Designing a nanobody against a NifU family protein

The target was a NifU family protein from Trebonia, or possibly one domain of it.

Target sequence: MQDIASMLAADGYNLAVEELGHRVALTVSPGPEACEDCLVPKDVFRGIAAHQLGIEGDLIDITYPADLPGYQGSTH

Starting nanobody sequence: QVKLQESGGGLVQPGESLTLSCAVSVRISSFNAVGWYRQAPGKQREMVASIFRRGGILYLDSVKGRFTVSRDNTKNTVKLQMNSLKPEDTAIYYCNAVLTSYSDSGQYWGQGTQVTVSS

The two are predicted to dock like this:
């Protein structure tokens, strides 16, 4: 997960990882330098994360900035 | 329209090197990610190496230290340098580009180039 966190940081995003039993929750939140349109679609991100974690993608819960309260950015 | 064309595949011996190249018909800096996936017979397609918009790079764990992905925004090319090739690297390699803009969403794929590492 550190490699994914470093990749997101280059685009100006923070990654939080929470293990909840057999599930993993990934939260991507914008930092001060966040590139609004840089993120890949959730499905692409899920595939990358699932492969790196070695678990099924449906065990991964992904929160993108558009899902967060008070978000005021573009969601394509 | 976006076109991706791979080149550089071939048959090699274990331990040898190949360089794959992907020509992209539009500015590659426009994509959220560009890179390489591979698929061996009977296996799922897997990400090998990707470069994200601001230069972050991800590699498949089994190729780290052997493969290097790069992009040339001026020539609109993405390259994969593959060193110390192993029989397990045998697959069709696909250039991939990801775009999430409103007018053009989803992924673009090349037709693939075969890499075969003889046992």
């Amino acid at each position: 997960m550190q490699d994914i966190a470093s990749m997101l940081a280059a685009d100006g995003y923070n990654l939080a990882v929470e293990e909840l039993g057999h599930r993993v929750a990934l939260t991507v939140s914008p930092g001060p330098e966040a590139c609004e349109d840089c993120l890949v679609p959730k499905d692409v991100f899920r595939g990358i994360a699932a492969h790196q974690l070695g678990i099924e993608g449906d065990l991964i819960d992904i929160t993108y900035p558009a899902d967060l309260p008070g978000y005021q950015g573009s969601t394509h | 329209q976006v076109k991706l064309q791979e080149s550089g595949g071939g048959l090699v011996q274990p331990g040898e090197s190949l360089t794959l190249s992907c020509a992209v018909s539009v500015r590659i800096s426009s994509f959220n990610a560009v890179g390489w996936y591979r698929q061996a017979p009977g296996k799922q397609r897997e990400m090998v190496a990707s470069i994200f918009r601001r230069g972050g790079i991800l590699y498949l764990d089994s190729v780290k230290g052997r493969f290097t992905v790069s992009r040339d925004n001026t020539k609109n090319t993405v390259k994969l340098q593959m060193n110390s090739l192993k029989p397990e690297d045998t697959a069709i390699y696909y250039c991939n580009a990801v775009l999430t803009s409103y007018s053009d969403s989803g992924q673009y794929w090349g037709q693939g180039t075969q890499v075969t590492v003889s046992s």

The site combined helices and loops. The target's helices offered the hydrophobic I4, M7, A10, V44 and I48 alongside D3, D11 and H51, while its loops contributed G12 and much of the stretch from E33 to P41. Numbering is sequential along each chain and follows no antibody scheme.

The starting binder met the first helix with CDR2, and the loop around target L39 mainly with CDR1 and CDR3. In its framework, E46 hydrogen-bonded to target H51, and K64 formed a salt bridge with target D3.

All structures, and every verdict on binding, came from computation and not from measurement. A script chose the mutations, all in the binder, and each variant was compared with the baseline, the best design up to that point.

Introducing G56L/T100V into the binder sharply lowered its predicted affinity. The variant could not be placed reliably on the target. In the baseline, G56 of CDR2 grazed target M7 and A10, and T100 of CDR3 hydrogen-bonded to the backbone of target L39. Leucine may have crowded the helix, and valine lacks threonine's hydroxyl, but the two effects could not be separated.

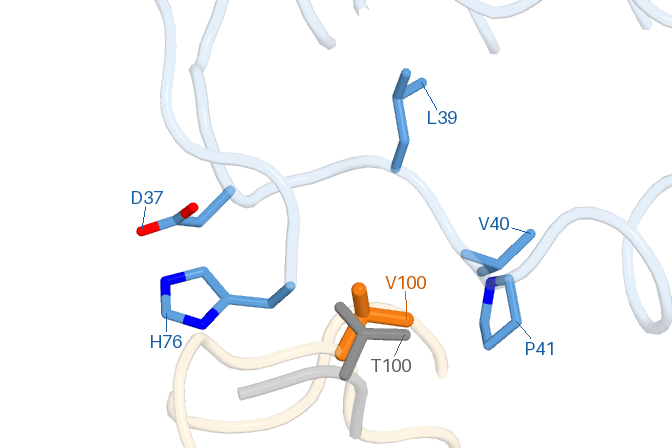
T100V laid onto the baseline pose near target D37, L39, V40 and P41, with the old side chain gray, the new one orange and target residues blue. Dashes in these pictures mark polar contacts in a single prediction; the description keeps to bonds found in a majority of the models.

Once A33M was introduced, the nanobody was predicted to be a tighter binder. This CDR1 alanine had only just reached target V40, whereas methionine lay against both V40 and V44. Its long, flexible side chain probably filled space over this hydrophobic patch. A33M entered the baseline.

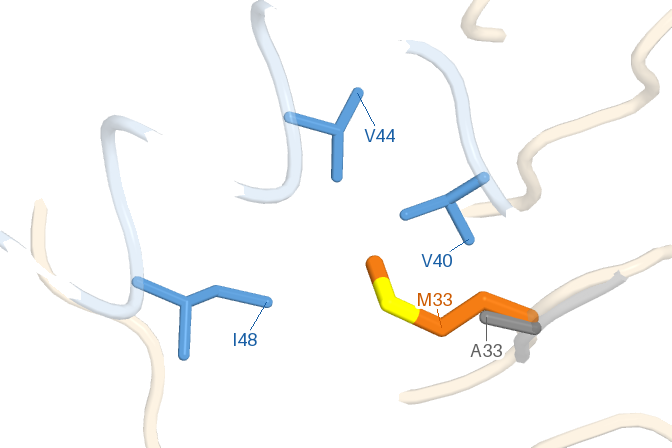
A33M beside target V40, V44 and I48.

The short version for L58F: much worse predicted binding. In CDR2, L58 rested on target D3 and I4, and phenylalanine kept those contacts while also reaching target I48 and Q52. The added contacts did not explain the loss, though a rigid ring may have fitted poorly between the helices. The baseline kept leucine.

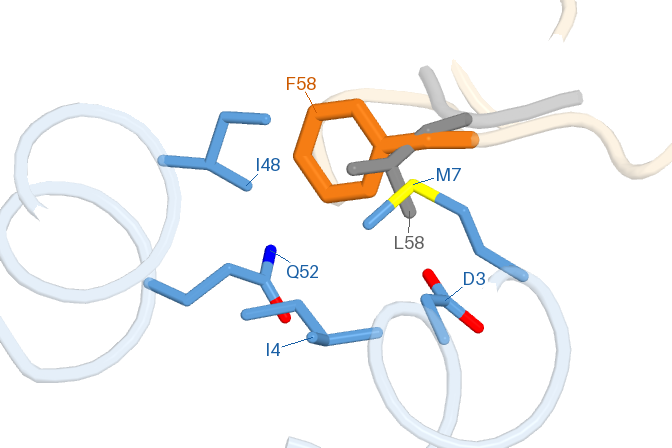
L58F among target D3, I4, M7, I48 and Q52.

With R54H, the predicted hold of the binder on the target loosened. R54 of CDR2 lay along target A10, D11 and C35 and hydrogen-bonded to the backbone of target E33. Histidine still bonded to D11 and touched C35, but lost A10 and E33. A shorter, mostly neutral side chain probably suited this acidic region less well, and R54 stayed.

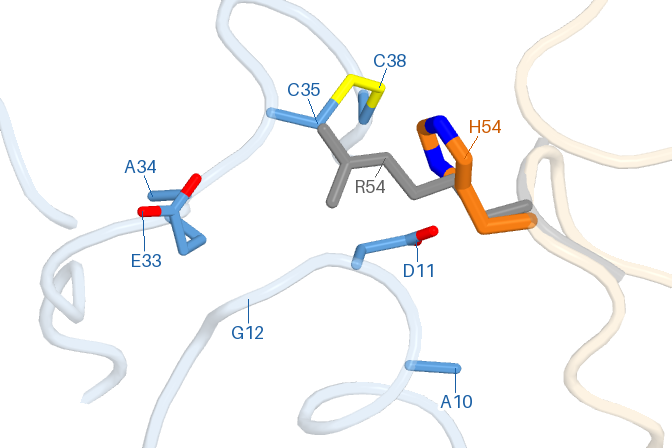
R54H near target A10, D11, E33 and C35.

The computed effect of G56L/S105T on binding was strongly detrimental. Again no dependable pose emerged. S105 of CDR3 had made no lasting contact, so suspicion fell on G56L, which this variant shared with the first. Glycine may have been needed for close approach to the helix or for the turn in CDR2, although G56L was not tested alone.

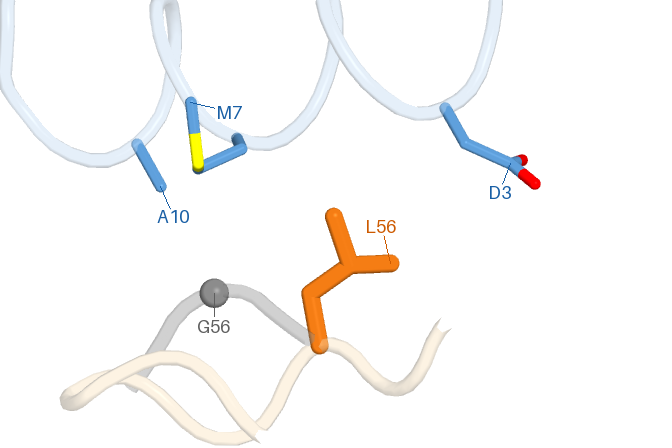
G56L next to target D3, M7 and A10.

Introducing M33I/L58E into the binder greatly reduced its expected affinity, and left the pose uncertain. Isoleucine put a shorter, branched side chain where methionine had covered target V40 and V44. Glutamate put a negative charge where leucine had met target D3 and I4. Either could have done harm, and neither was kept.

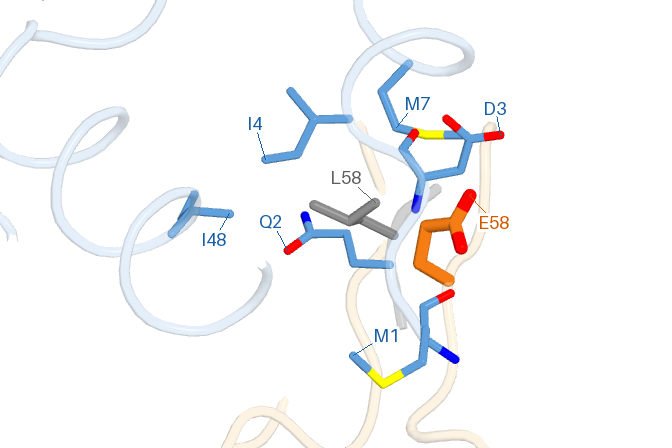
L58E near target D3, I4, M7 and I48.

Once N32G/S105I was introduced, the nanobody was predicted to bind more tightly. N32 of CDR1 had hydrogen-bonded to the backbone of target D37, C38 and L39, while glycine merely brushed C38. However, binder R53 and T100 now each bonded to the backbone of target D37, and binder M33 reached target I48. The new I105 leaned on H76, the target's terminal residue. Removing asparagine may have let the target loop settle against other partners, though this pair alone could not show which mutation mattered. Both joined the baseline.

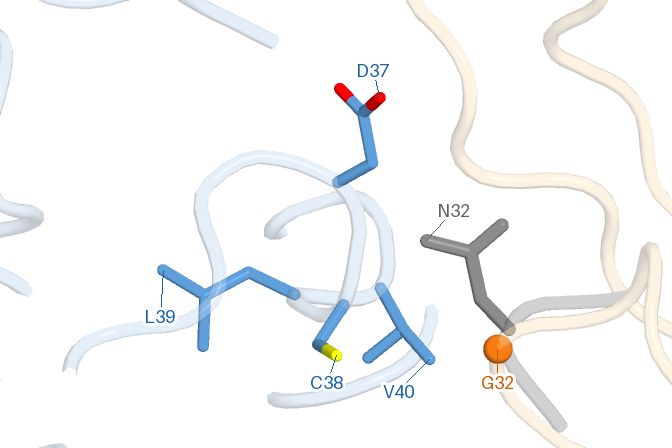
N32G facing target D37, C38, L39 and V40.

The short version for M33L: predicted to give far weaker binding. Methionine had spanned target V40, V44 and I48, but leucine retained only V40, and the hydrogen bond between binder E46 and target H51 also disappeared. Hydrophobicity alone was evidently not enough, and methionine's unbranched reach seemed to matter. M33 remained.

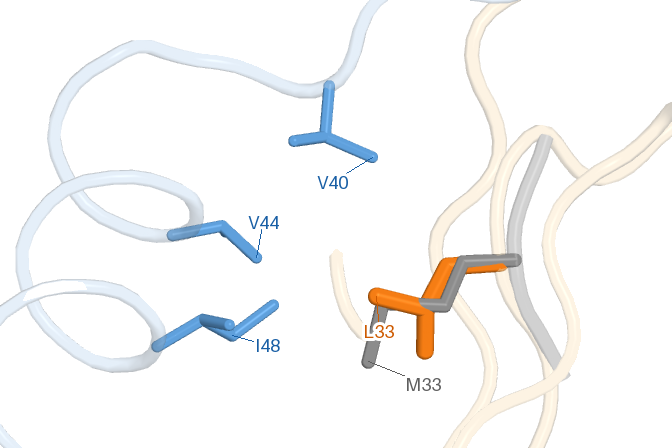
M33L beside target V40, V44 and I48.

With S103G/I105S, the binder's modelled grip loosened. Position 103 of CDR3 made no persistent contact before or after. Serine at 105 gave up target H76 and only skimmed target P41. Binder S101 gained a backbone hydrogen bond with target L39, but binder T100 lost its bond to target D37. A smaller hydrophobic surface or a floppier CDR3 could have been responsible, and the baseline stood.

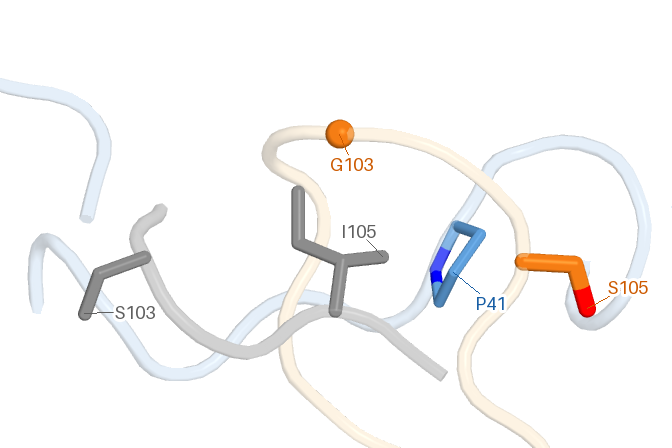
S103G/I105S near target P41, with the old binder laid onto the new pose.

The predicted effect of R53G/I105L on binding was severely detrimental. R53 of CDR2 had bonded to the backbone of target D37 and lain against target C38, and glycine did neither. Leucine at 105 lost target H76 without finding another steady partner. Removing arginine from beside an acidic loop was a plausible cause, but both positions gave something up. The variant was dropped.

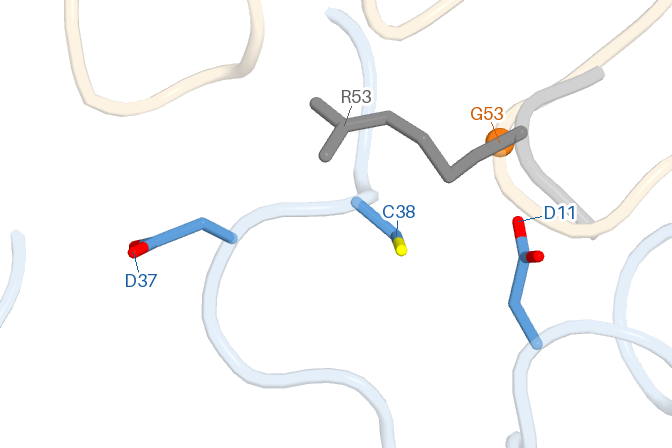
R53G with target D11, D37 and C38.

Introducing Y59I/Y102H into the binder raised its predicted affinity. Y59 of CDR2 had been in marginal contact with target Q52, and Y102 of CDR3 with target D37, S74 and H76. Neither replacement touched the target consistently. Binder M47, in the framework, took over target I48 from binder M33. The contacts offered no clear explanation for the gain, and both mutations were carried forward.

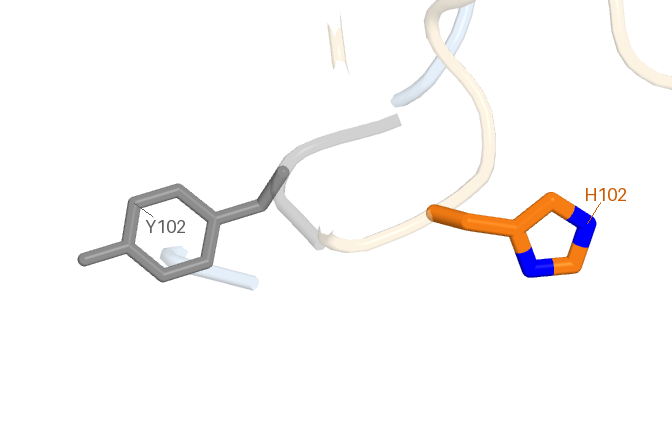
Y102H with the old binder laid onto the new pose and no target residue near enough to draw.

Once L58E was introduced on its own, the nanobody was predicted to be a much weaker binder, with no trustworthy pose. Leucine had covered target D3, I4 and M7. Glutamate would have brought a charge against hydrophobic side chains and close to an aspartate. L58E could therefore have accounted for the earlier result with M33I/L58E, leaving M33I unresolved. L58 was retained.

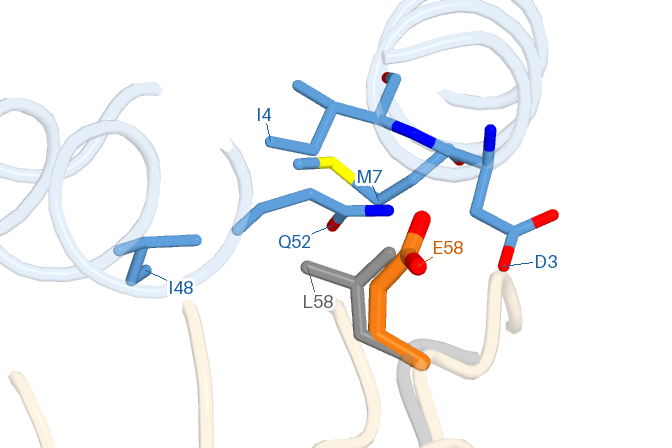
L58E laid onto the baseline pose near target D3, I4, M7 and I48.

The short version for G32N/I57L: worse computed binding. Asparagine recovered its hydrogen bonds to the backbone of target D37, C38 and L39, but binder R53 and T100 both lost theirs to D37. In CDR2, leucine at 57 made only glancing contact with target M7, where isoleucine had made no steady contact. The pair was set aside.

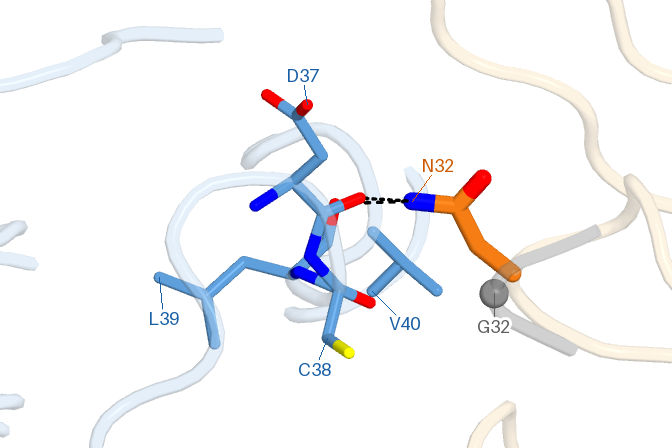
G32N beside the target loop residues D37, C38, L39 and V40.

With G32N alone, the computed hold on the target also slackened. Asparagine bonded to the same stretch of target backbone, and binder T100 again lost its bond to target D37. This isolated the preference for glycine, which stayed in the baseline. Asparagine may have competed with its neighbors for the loop, and its hydrogen bonds may not have repaid the cost of displacing water.

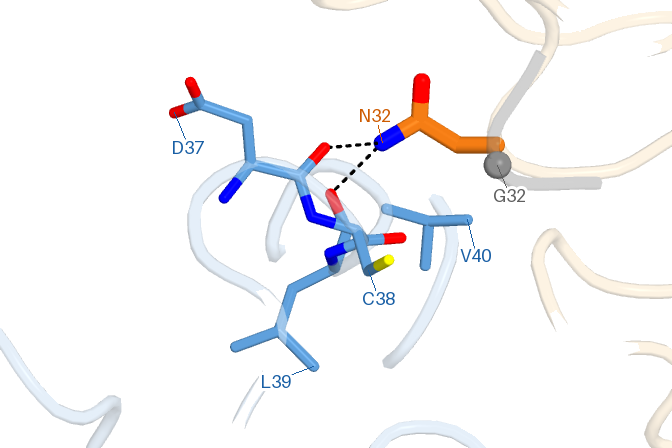
G32N on its own against target D37, C38, L39 and V40.

The expected effect of T100I/S101F on binding was detrimental. Isoleucine traded threonine's hydrogen bond to the backbone of target D37 for nonpolar contact with target D37, L39 and V40. S101 had only grazed target D37, and phenylalanine found no regular partner. Exposed backbone probably favored a hydroxyl at 100, though the unused aromatic ring may also have carried a cost. Neither mutation was adopted.

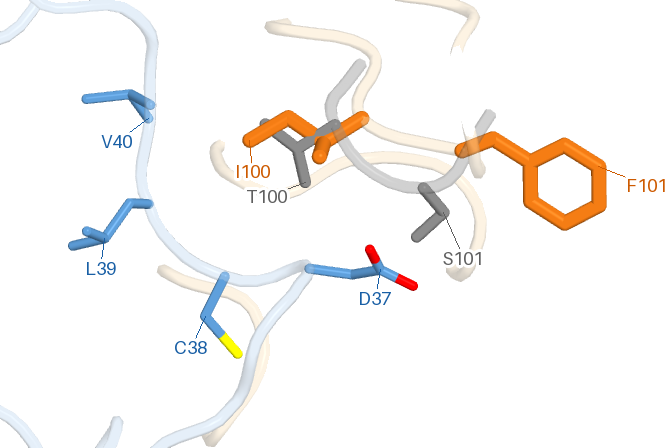
T100I/S101F near target D37, C38, L39 and V40.

Introducing R53Y/R54K into the binder lowered its modelled affinity considerably. Lysine reproduced the contacts of R54 with target A10, D11, E33 and C35. Tyrosine at 53 lay against target C35 and C38 but lost the bond to the D37 backbone, along with the positive charge. That pointed toward position 53, as R53G/I105L had, without clearing lysine. Both arginines stayed.

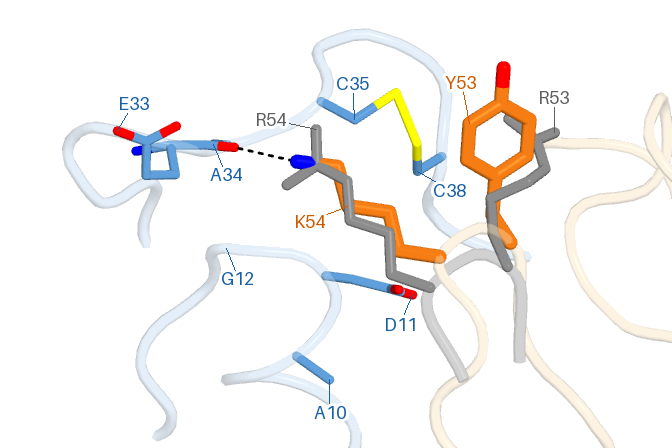
R53Y/R54K near target A10, D11, E33, C35 and C38.

Once G32N/H102Y was introduced, the nanobody was expected to be a weaker binder. As before, asparagine engaged the target loop's backbone, and binder R53 and T100 lost their bonds to target D37. Neither histidine nor tyrosine at 102 held a stable contact. Since G32N alone had been unfavorable, the variant said little about position 102, and the baseline was unchanged.

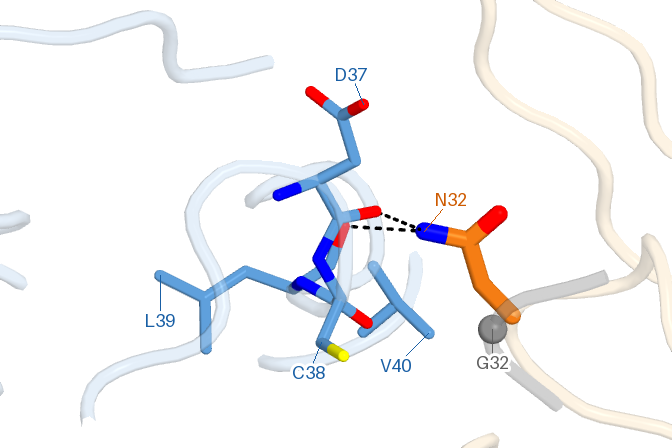
G32N with target D37, C38, L39 and V40.

The short version for G56N/V98Y: much poorer expected binding. The model gave no convincing placement. V98 of CDR3 had sat against target V40, P41 and V44, where tyrosine may have been too large. Asparagine again added a side chain at position 56, close to target M7 and A10. Either could have been at fault, and both were discarded.

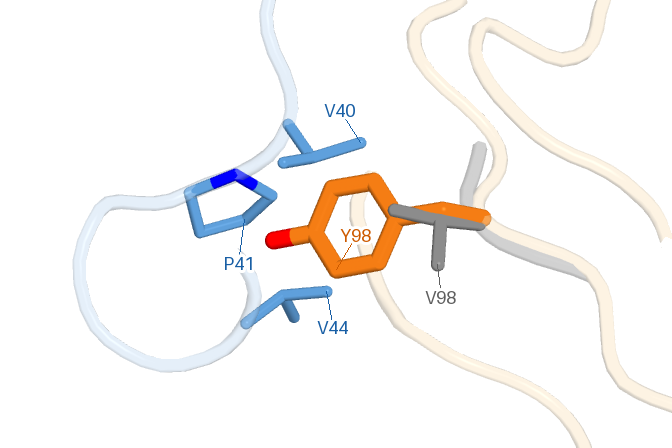
V98Y laid onto the baseline pose near target V40, P41 and V44.

The best design overall carried N32G/A33M/Y59I/Y102H/S105I. It had a confidently modelled interface and was predicted to bind far better than the starting nanobody.

Final sequence: QVKLQESGGGLVQPGESLTLSCAVSVRISSFGMVGWYRQAPGKQREMVASIFRRGGILILDSVKGRFTVSRDNTKNTVKLQMNSLKPEDTAIYYCNAVLTSHSDIGQYWGQGTQVTVSS

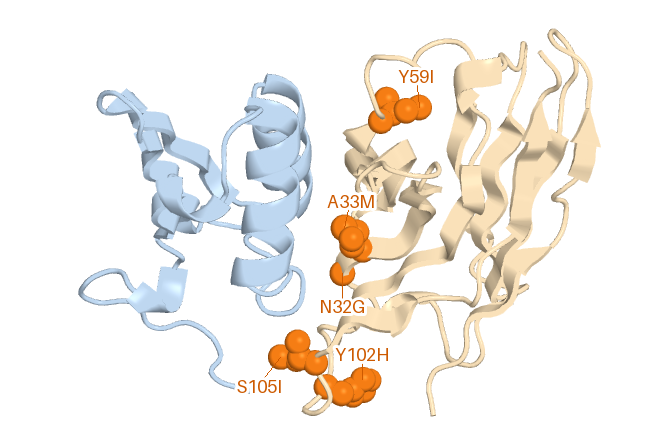
The final complex, with the target pale blue, the binder pale orange and side chains that differ from the start as orange spheres.

On the target's helices, the predictions favored hydrophobic side chains of the proper shape. Binder L58 covered target D3, I4 and M7, and neither an aromatic ring nor an acid was tolerated in its place. Binder F52 met target M7, and binder V98 met target V40, P41 and V44. Methionine at 33 outperformed alanine and leucine, although it was not among the main contacts of the final model. In the framework, E46, M47 and K64 faced target H51, I48 and D3 respectively, but were never varied.

At the acidic loop, the predictions favored arginine at binder positions 53 and 54, a hydroxyl at 100 to bond with the backbone of target D37, and glycine in place of asparagine at 32. Isoleucine at 105, which ended up against target P41, was also preferred. The evidence for 53, 100 and 105 came only from paired mutations, as did that for I59 and H102.

The predictions argued against charge or a bulky ring at binder position 58, against shortening 33 or 54 and, less certainly, against any side chain at 56 or a large one at 98. They also warned against valuing contacts for their own sake, since both F58 and N32 touched more of the target and were computed to bind less well.